Side-chain replacements in a nanobody against the ATP synthase epsilon chain

The target was the ATP synthase epsilon chain from Rhodobacterales.

Target sequence: MQVDVVSPEKLLFSSEAISVEIPGADGDMTAMANHAALITTLRPGILRVVQEKNTNEYVVTGGFAELGEGVSVLAEKAVLKADFDREMFDETVLVAENALESARASSDGIAVDMAAKSLSDFNILGEQLGFK

Starting nanobody, numbered sequentially like the target: QVQLAETGGGLVQPGGARTLSCAASESTVSIFIMGWYRQAPGKPRELVAEIFGGVLAKYGDSLKGRFTISRDNAANTVNLQMNNLAPEDTALYYCNARGIFRGTIVEYWGQGTQVTVSS

This is the structural model for those sequences.
Amino acid sequence: MQVDVVSPEKLLFSSEAISVEIPGADGDMTAMANHAALITTLRPGILRVVQEKNTNEYVVTGGFAELGEGVSVLAEKAVLKADFDREMFDETVLVAENALESARASSDGIAVDMAAKSLSDFNILGEQLGFK
Amino acid sequence: QVQLAETGGGLVQPGGARTLSCAASESTVSIFIMGWYRQAPGKPRELVAEIFGGVLAKYGDSLKGRFTISRDNAANTVNLQMNNLAPEDTALYYCNARGIFRGTIVEYWGQGTQVTVSS
């Protein structure tokens, strides 16, 4: 199936793949060929594009995936896992912490819950990647 | 909220060309996809073209390579160049934008611009 992974200004992956492991906001999922039509949002985590001889892994910060005949992943930010280092992780966490602080100052309970979840997901990702 | 303003519709002769343009209003919504759909009378709305993040274009199956989509991210506009138009291309053409606001997918539609291909 055709799989495309893009950020707003950059094409990161565009080729055929066997499956895509997607860090969905409502639960992780694996998309395969001829998936039923579905749109889901992304949480901070690892996107895995599985080909016959290769697996490409991307750290993503958010976005959405559109599933159907193929899969299109639109990430707010995406970086190859191999290129994602501690400095990038620390910067990403700082951005998430600042987003949570701003949400608390606004007294918007939904925004606070979303920002707290996002920060929690990044911290879990950091543990998985060996950064904390 | 995002408002989409379409221009470029009208009457065109078979074999002719036309460019549709759509401008999105400024907003805090992160718009990731802009594109065009069309609806002929008595038919379902169908994808014409969409562009992901300004770099990856996808086209509906019925276009036969006659249409080209492009996006100017700085001006937040999307253009659809239509060539070799045929009567089957007569439809109301809608601008579409999709993005994320507060963790949910949001979608916006223009009012539509009519393209009529007739001799």

The structures were computed rather than measured, so every effect on binding described here is a prediction.

The first step, R98Q in the nanobody's CDR3, left predicted binding about the same. R98 had formed a salt bridge with target E66, whereas the neutral glutamine only grazed target I39. Losing the bridge at no apparent cost suggested that it contributed little, as is common for charge pairs that compete with water. The starting design remained the parent sequence.

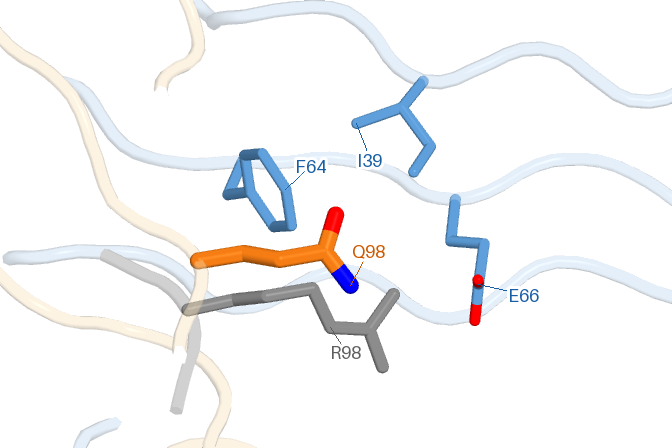
R98Q near target I39, F64 and E66, with the old side chain in gray, the new one in orange and target residues in blue. Dashes in these pictures mark polar contacts in a single prediction; some don't hold up in repeat predictions, and the text doesn't count them.

G99R, also in CDR3, ranked worse and was dropped. The glycine had made no lasting contact with the target, yet with arginine the complex could not be modelled reliably. Glycine permits tight turns and takes up little room, so it may have served the shape of the loop.

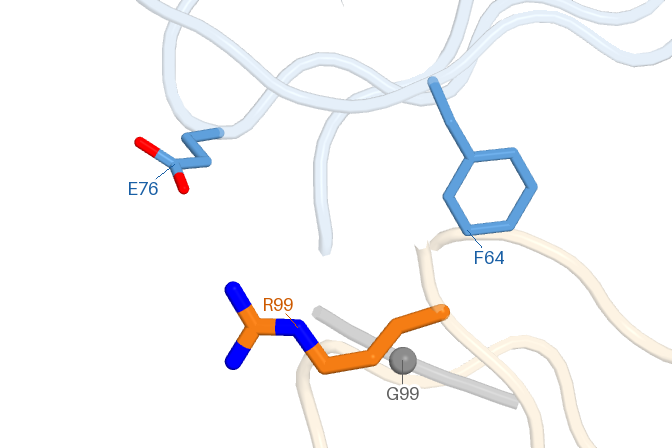
G99R laid onto the earlier design's pose, with target F64 and E76.

In CDR2, L56F was predicted to impair binding. The leucine had rested against D4 and V6 on a target strand, and the phenylalanine variant had no dependable docking position. A rigid ring was perhaps a poor fit for this spot, and L56 stayed.

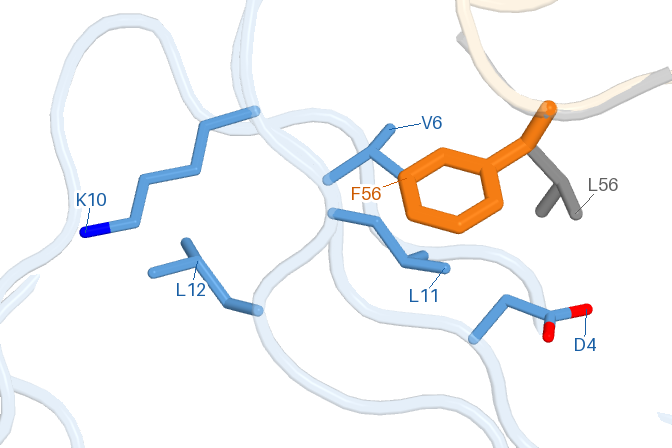
L56F laid onto the earlier design's pose, with target D4, V6, K10, L11 and L12.

With G103K in CDR3, the modelled interaction got weaker. G103 had only brushed target T41 and M114, and the lysine variant could not be placed with confidence. A second positive charge directly beside the binder's R102 may have been unfavorable, though no contact showed this. The parent sequence was unchanged.

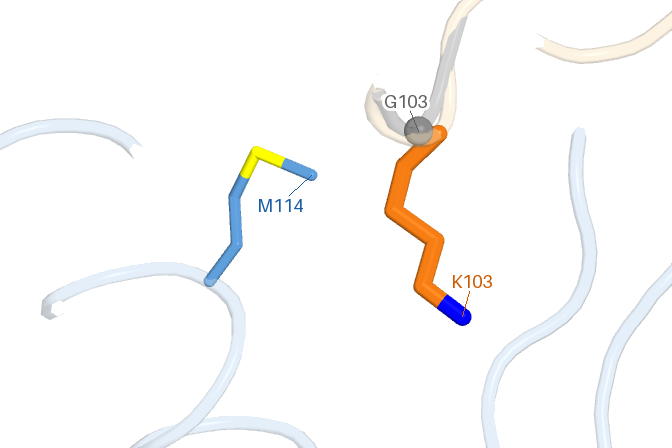
G103K beside target M114.

G103D was expected to enhance affinity and became the parent sequence. Like glycine, the aspartate made only glancing contact with target T41 and M114, so the contacts did not explain the gain. One possibility was that this side chain steadied the loop in a useful conformation.

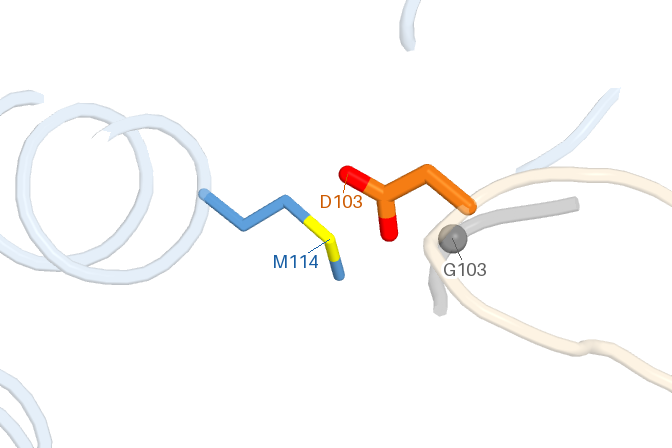
G103D beside target M114.

The next step, I33L/I105T, ranked worse and was discarded. In CDR1, I33 had packed against target F64 and L74, while I105 in CDR3 had covered target I39, T40, T41 and F64. The variant gave no trustworthy arrangement. Leucine moved the branch point of one side chain, and threonine made the other smaller and more polar. Either could have disturbed hydrophobic packing on the target's strands, and this step could not separate them.

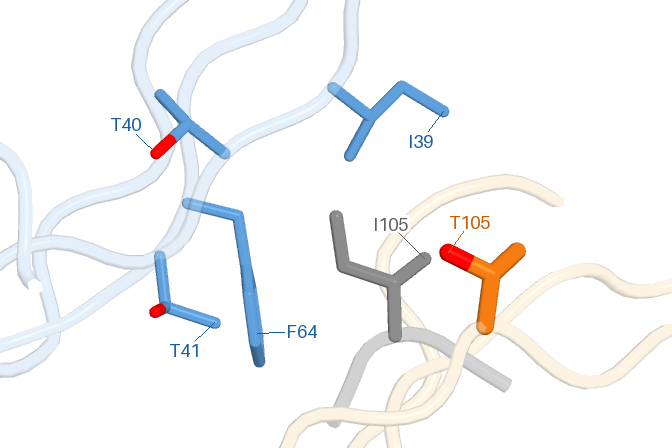
I105T with target I39, T40, T41 and F64.

R102H in CDR3 was expected to reduce affinity. The arginine had paired with target D108 while lying against the helical residues I110 and M114. Histidine, shorter and mostly neutral, merely skimmed target A111 and M114, and a hydrogen bond from framework N73 to target E9 also disappeared. Arginine probably suited the site by offering both a long stem for packing and a charged tip, and it was retained.

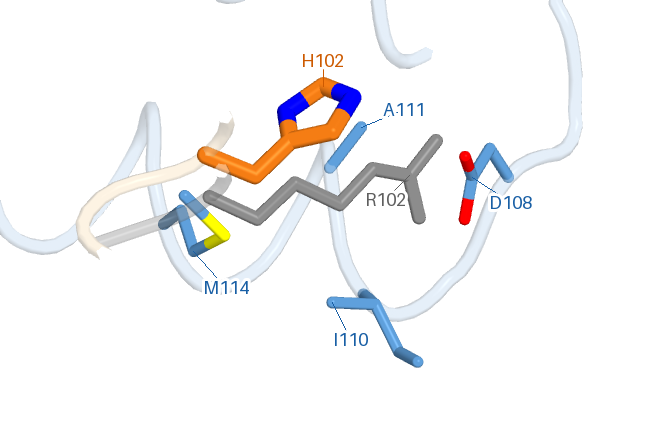
R102H with target D108, I110, A111 and M114.

The modelled interaction weakened with L56I. Leucine's contacts with target D4 and V6 gave way to an uncertain placement of the nanobody. Isoleucine has the same volume but branches closer to the backbone, so this result, together with L56F, suggested that the site was sensitive to shape as well as hydrophobicity. Leucine was kept.

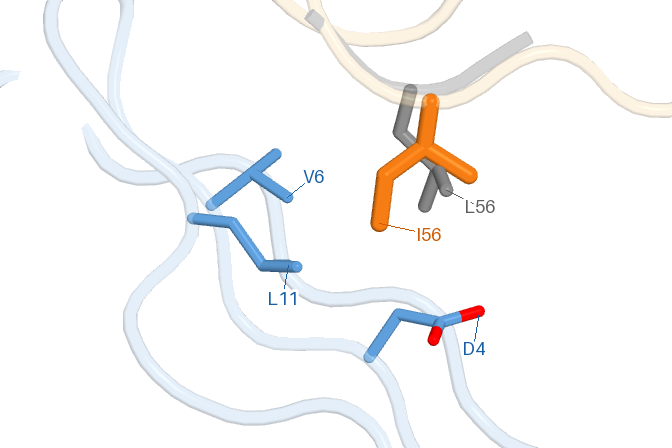
L56I with target D4, V6 and L11.

F52L in CDR2 was predicted to improve binding greatly and was carried forward. Phenylalanine had lain against target S72 and L74, and leucine kept the contact with L74. Elsewhere, framework R71 gained a salt bridge to target E9, while binder N73 lost its hydrogen bond to that residue and binder F32 lost contact with target G63. The smaller side chain may have let the nanobody settle into a better position. A useful replacement need not add contacts of its own.

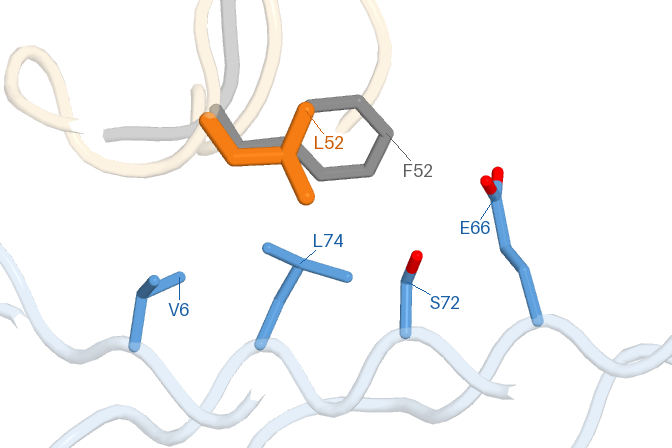
F52L with target V6, E66, S72 and L74.

I33W ranked far worse than this new parent sequence and was not adopted. Isoleucine had spanned target F64 and L74. Tryptophan kept F64 but traded L74 for the charged E66, and the bridge from binder R71 to target E9 was lost. The large ring system probably did not fit the hydrophobic niche and shifted the nanobody.

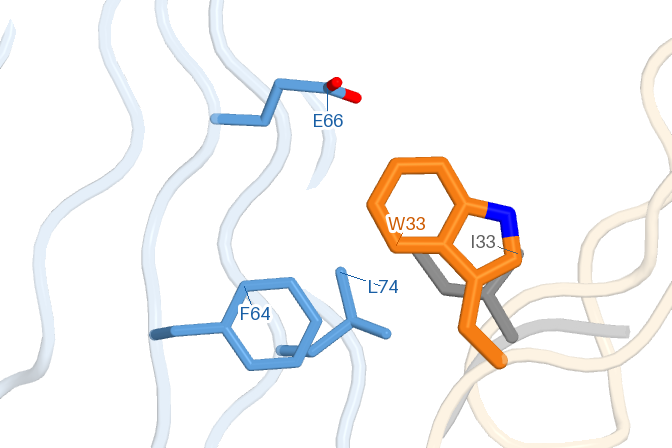
I33W with target F64, E66 and L74.

For G53V/I100S, the modelled interaction got much weaker. G53 in CDR2 had formed a backbone-to-backbone hydrogen bond with target E9; valine instead pressed against target V6, S7, P8 and L74. I100 in CDR3 had packed against target G63 and F64, whereas serine hardly reached target T41. Binder F32 gained contact with target G63, binder V55 shifted from target E9 to P8, and both the R71 bridge to target E9 and the packing of binder D103 on target M114 vanished. Crowding at position 53 and lost hydrophobic surface at position 100 were both plausible causes, and neither replacement was kept.

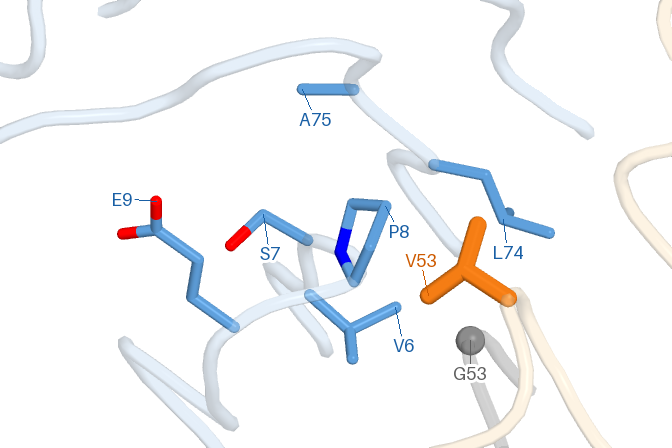
G53V with target V6, S7, P8, E9, L74 and A75.

The CDR3 pair I100L/F101Y was expected to enhance affinity and joined the parent sequence. Leucine covered target G63 and F64 just as isoleucine had, and neither aromatic residue at position 101 touched the target consistently. The contacts therefore offered no explanation, and the gain could be credited only to the pair.

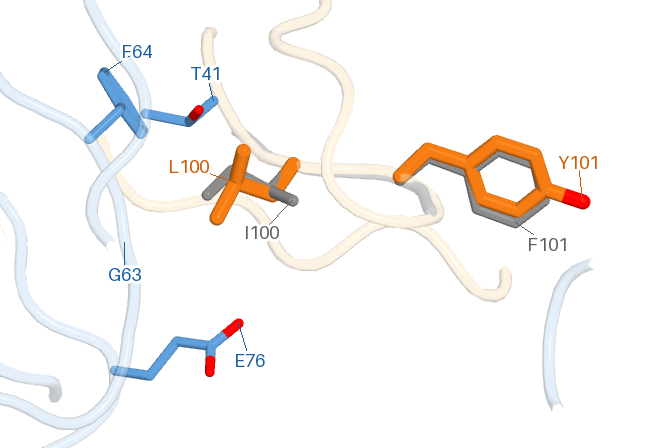
I100L/F101Y with target T41, G63, F64 and E76.

V55I in CDR2 ranked about the same. Valine had lain along target E9, K10 and L11, and the longer isoleucine reached target V6 as well. The site apparently accepted either branched side chain, and the additional contact brought no evident benefit, so valine stayed.

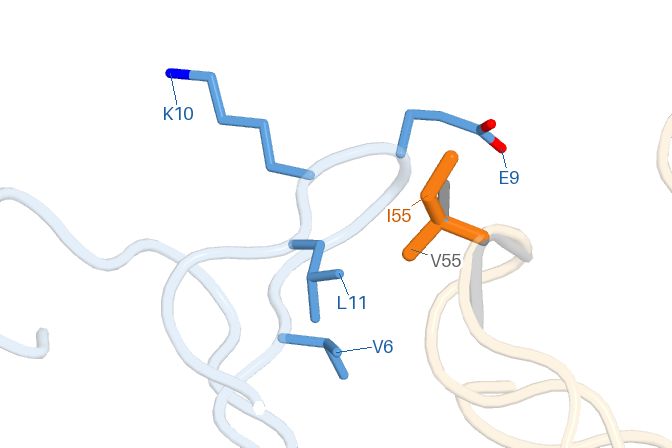
V55I with target V6, E9, K10 and L11.

I33Y was predicted to impair binding severely and was set aside. Where isoleucine had nestled against target F64 and L74, tyrosine made only faint contact with L74. Binder V55 picked up target V6, but F32 lost target A75, L52 lost target V6, and R71 lost its bridge to target E9. As with tryptophan, an aromatic ring here seemed to unsettle neighboring parts of the interface.

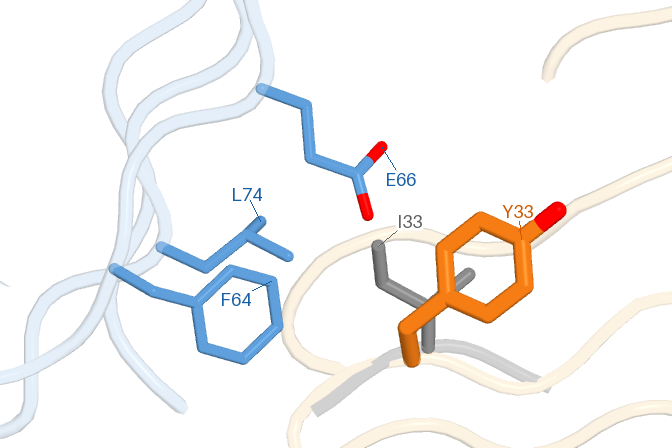
I33Y with target F64, E66 and L74.

L52V was expected to reduce affinity sharply, and leucine was retained. Both side chains packed against target V6 and L74, so the identity of the partners did not account for the difference. The shorter valine may have filled the space less well. Since phenylalanine had also ranked far below leucine, the position appeared to favor an intermediate size.

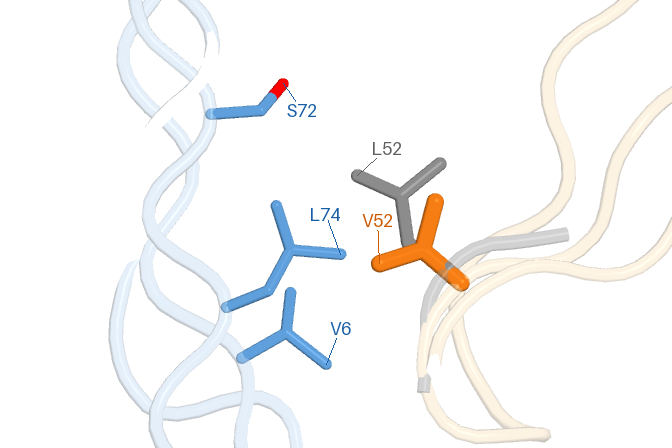
L52V with target V6, S72 and L74.

D103F made little difference to predicted binding, and the parent sequence kept its aspartate. By then D103 rested against target M114 but also sat near the like-charged target E76. Phenylalanine removed that charge and extended over target M114, A115 and S118, without ranking better. A negative charge was thus apparently not required, although why two such different residues performed alike remained unclear.

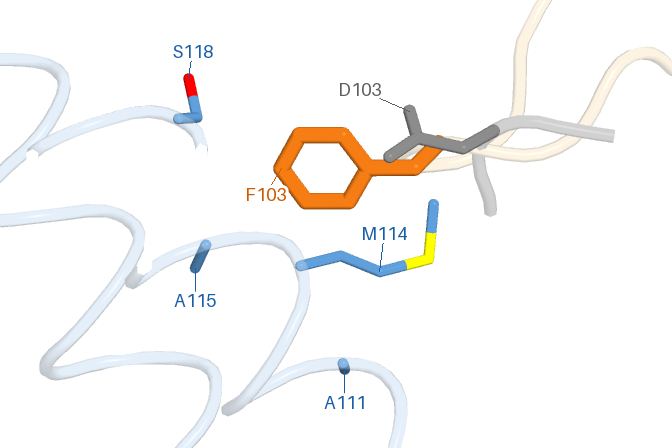
D103F with target A111, M114, A115 and S118.

I33L, this time alone, made the modelled interaction much weaker and was rejected. Isoleucine's packing against target F64 and L74 was replaced by a complex that could not be modelled with confidence. Even an isomer did not substitute, which pointed to a need for isoleucine's particular shape. This replacement might also have been enough to explain the I33L/I105T result, leaving the effect of threonine unresolved.

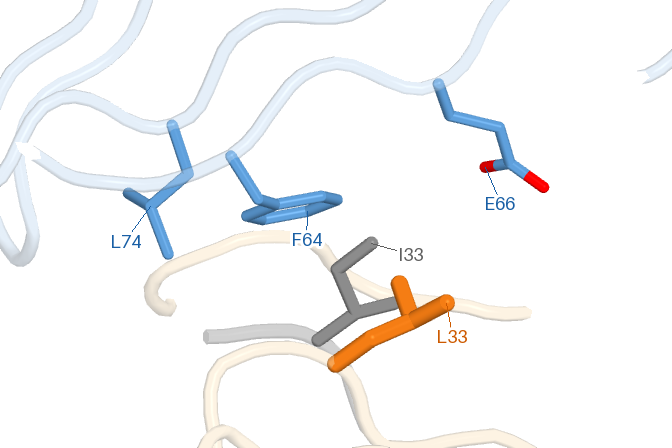
I33L with target F64, E66 and L74.

The best design overall carried F52L/I100L/F101Y/G103D. It ranked far better than the starting nanobody, and its interface was predicted with confidence.

Final sequence: QVQLAETGGGLVQPGGARTLSCAASESTVSIFIMGWYRQAPGKPRELVAEILGGVLAKYGDSLKGRFTISRDNAANTVNLQMNNLAPEDTALYYCNARGLYRDTIVEYWGQGTQVTVSS

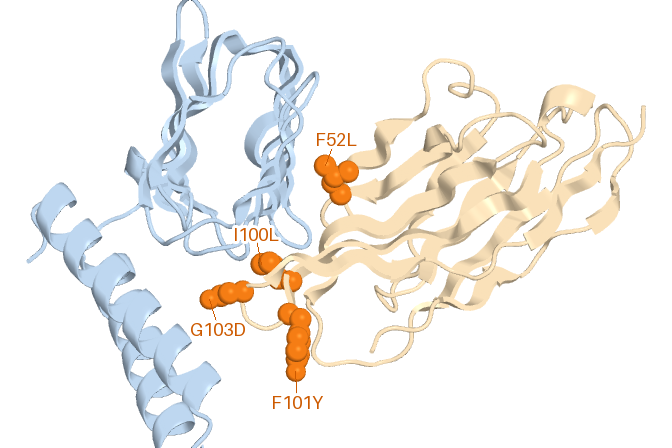
The final complex, with the target in pale blue, the binder in pale orange and the side chains that differ from the start as orange spheres.

The predictions favored a binder that covered the target's hydrophobic strand residues V6, F64 and L74 with closely fitted aliphatic side chains. The clearest preferences were for isoleucine at binder position 33, leucine at 52 and leucine at 56. Binder F32, L100 and I105 completed the packing around target F64, although their individual contributions were not isolated. Position 55 accepted valine or isoleucine.

Around that core, the models favored arginine at binder position 102, reaching target D108 and the adjoining helix, and glycine at 99. The best design also held target E9 through the backbone of G53 and a salt bridge from R71, and paired binder K58 with target D4. The bridge from R98 to target E66 appeared dispensable, and position 103 took aspartate or phenylalanine about equally well.

The predictions disfavored aromatic rings at binder positions 33, 52 and 56, exchanges of leucine and isoleucine at 33 and 56, and shortening to valine at 52. They also disfavored arginine at 99, histidine at 102, lysine at 103 and the combination G53V/I100S. On this target, the fit of a side chain appeared to matter more than how many residues it touched.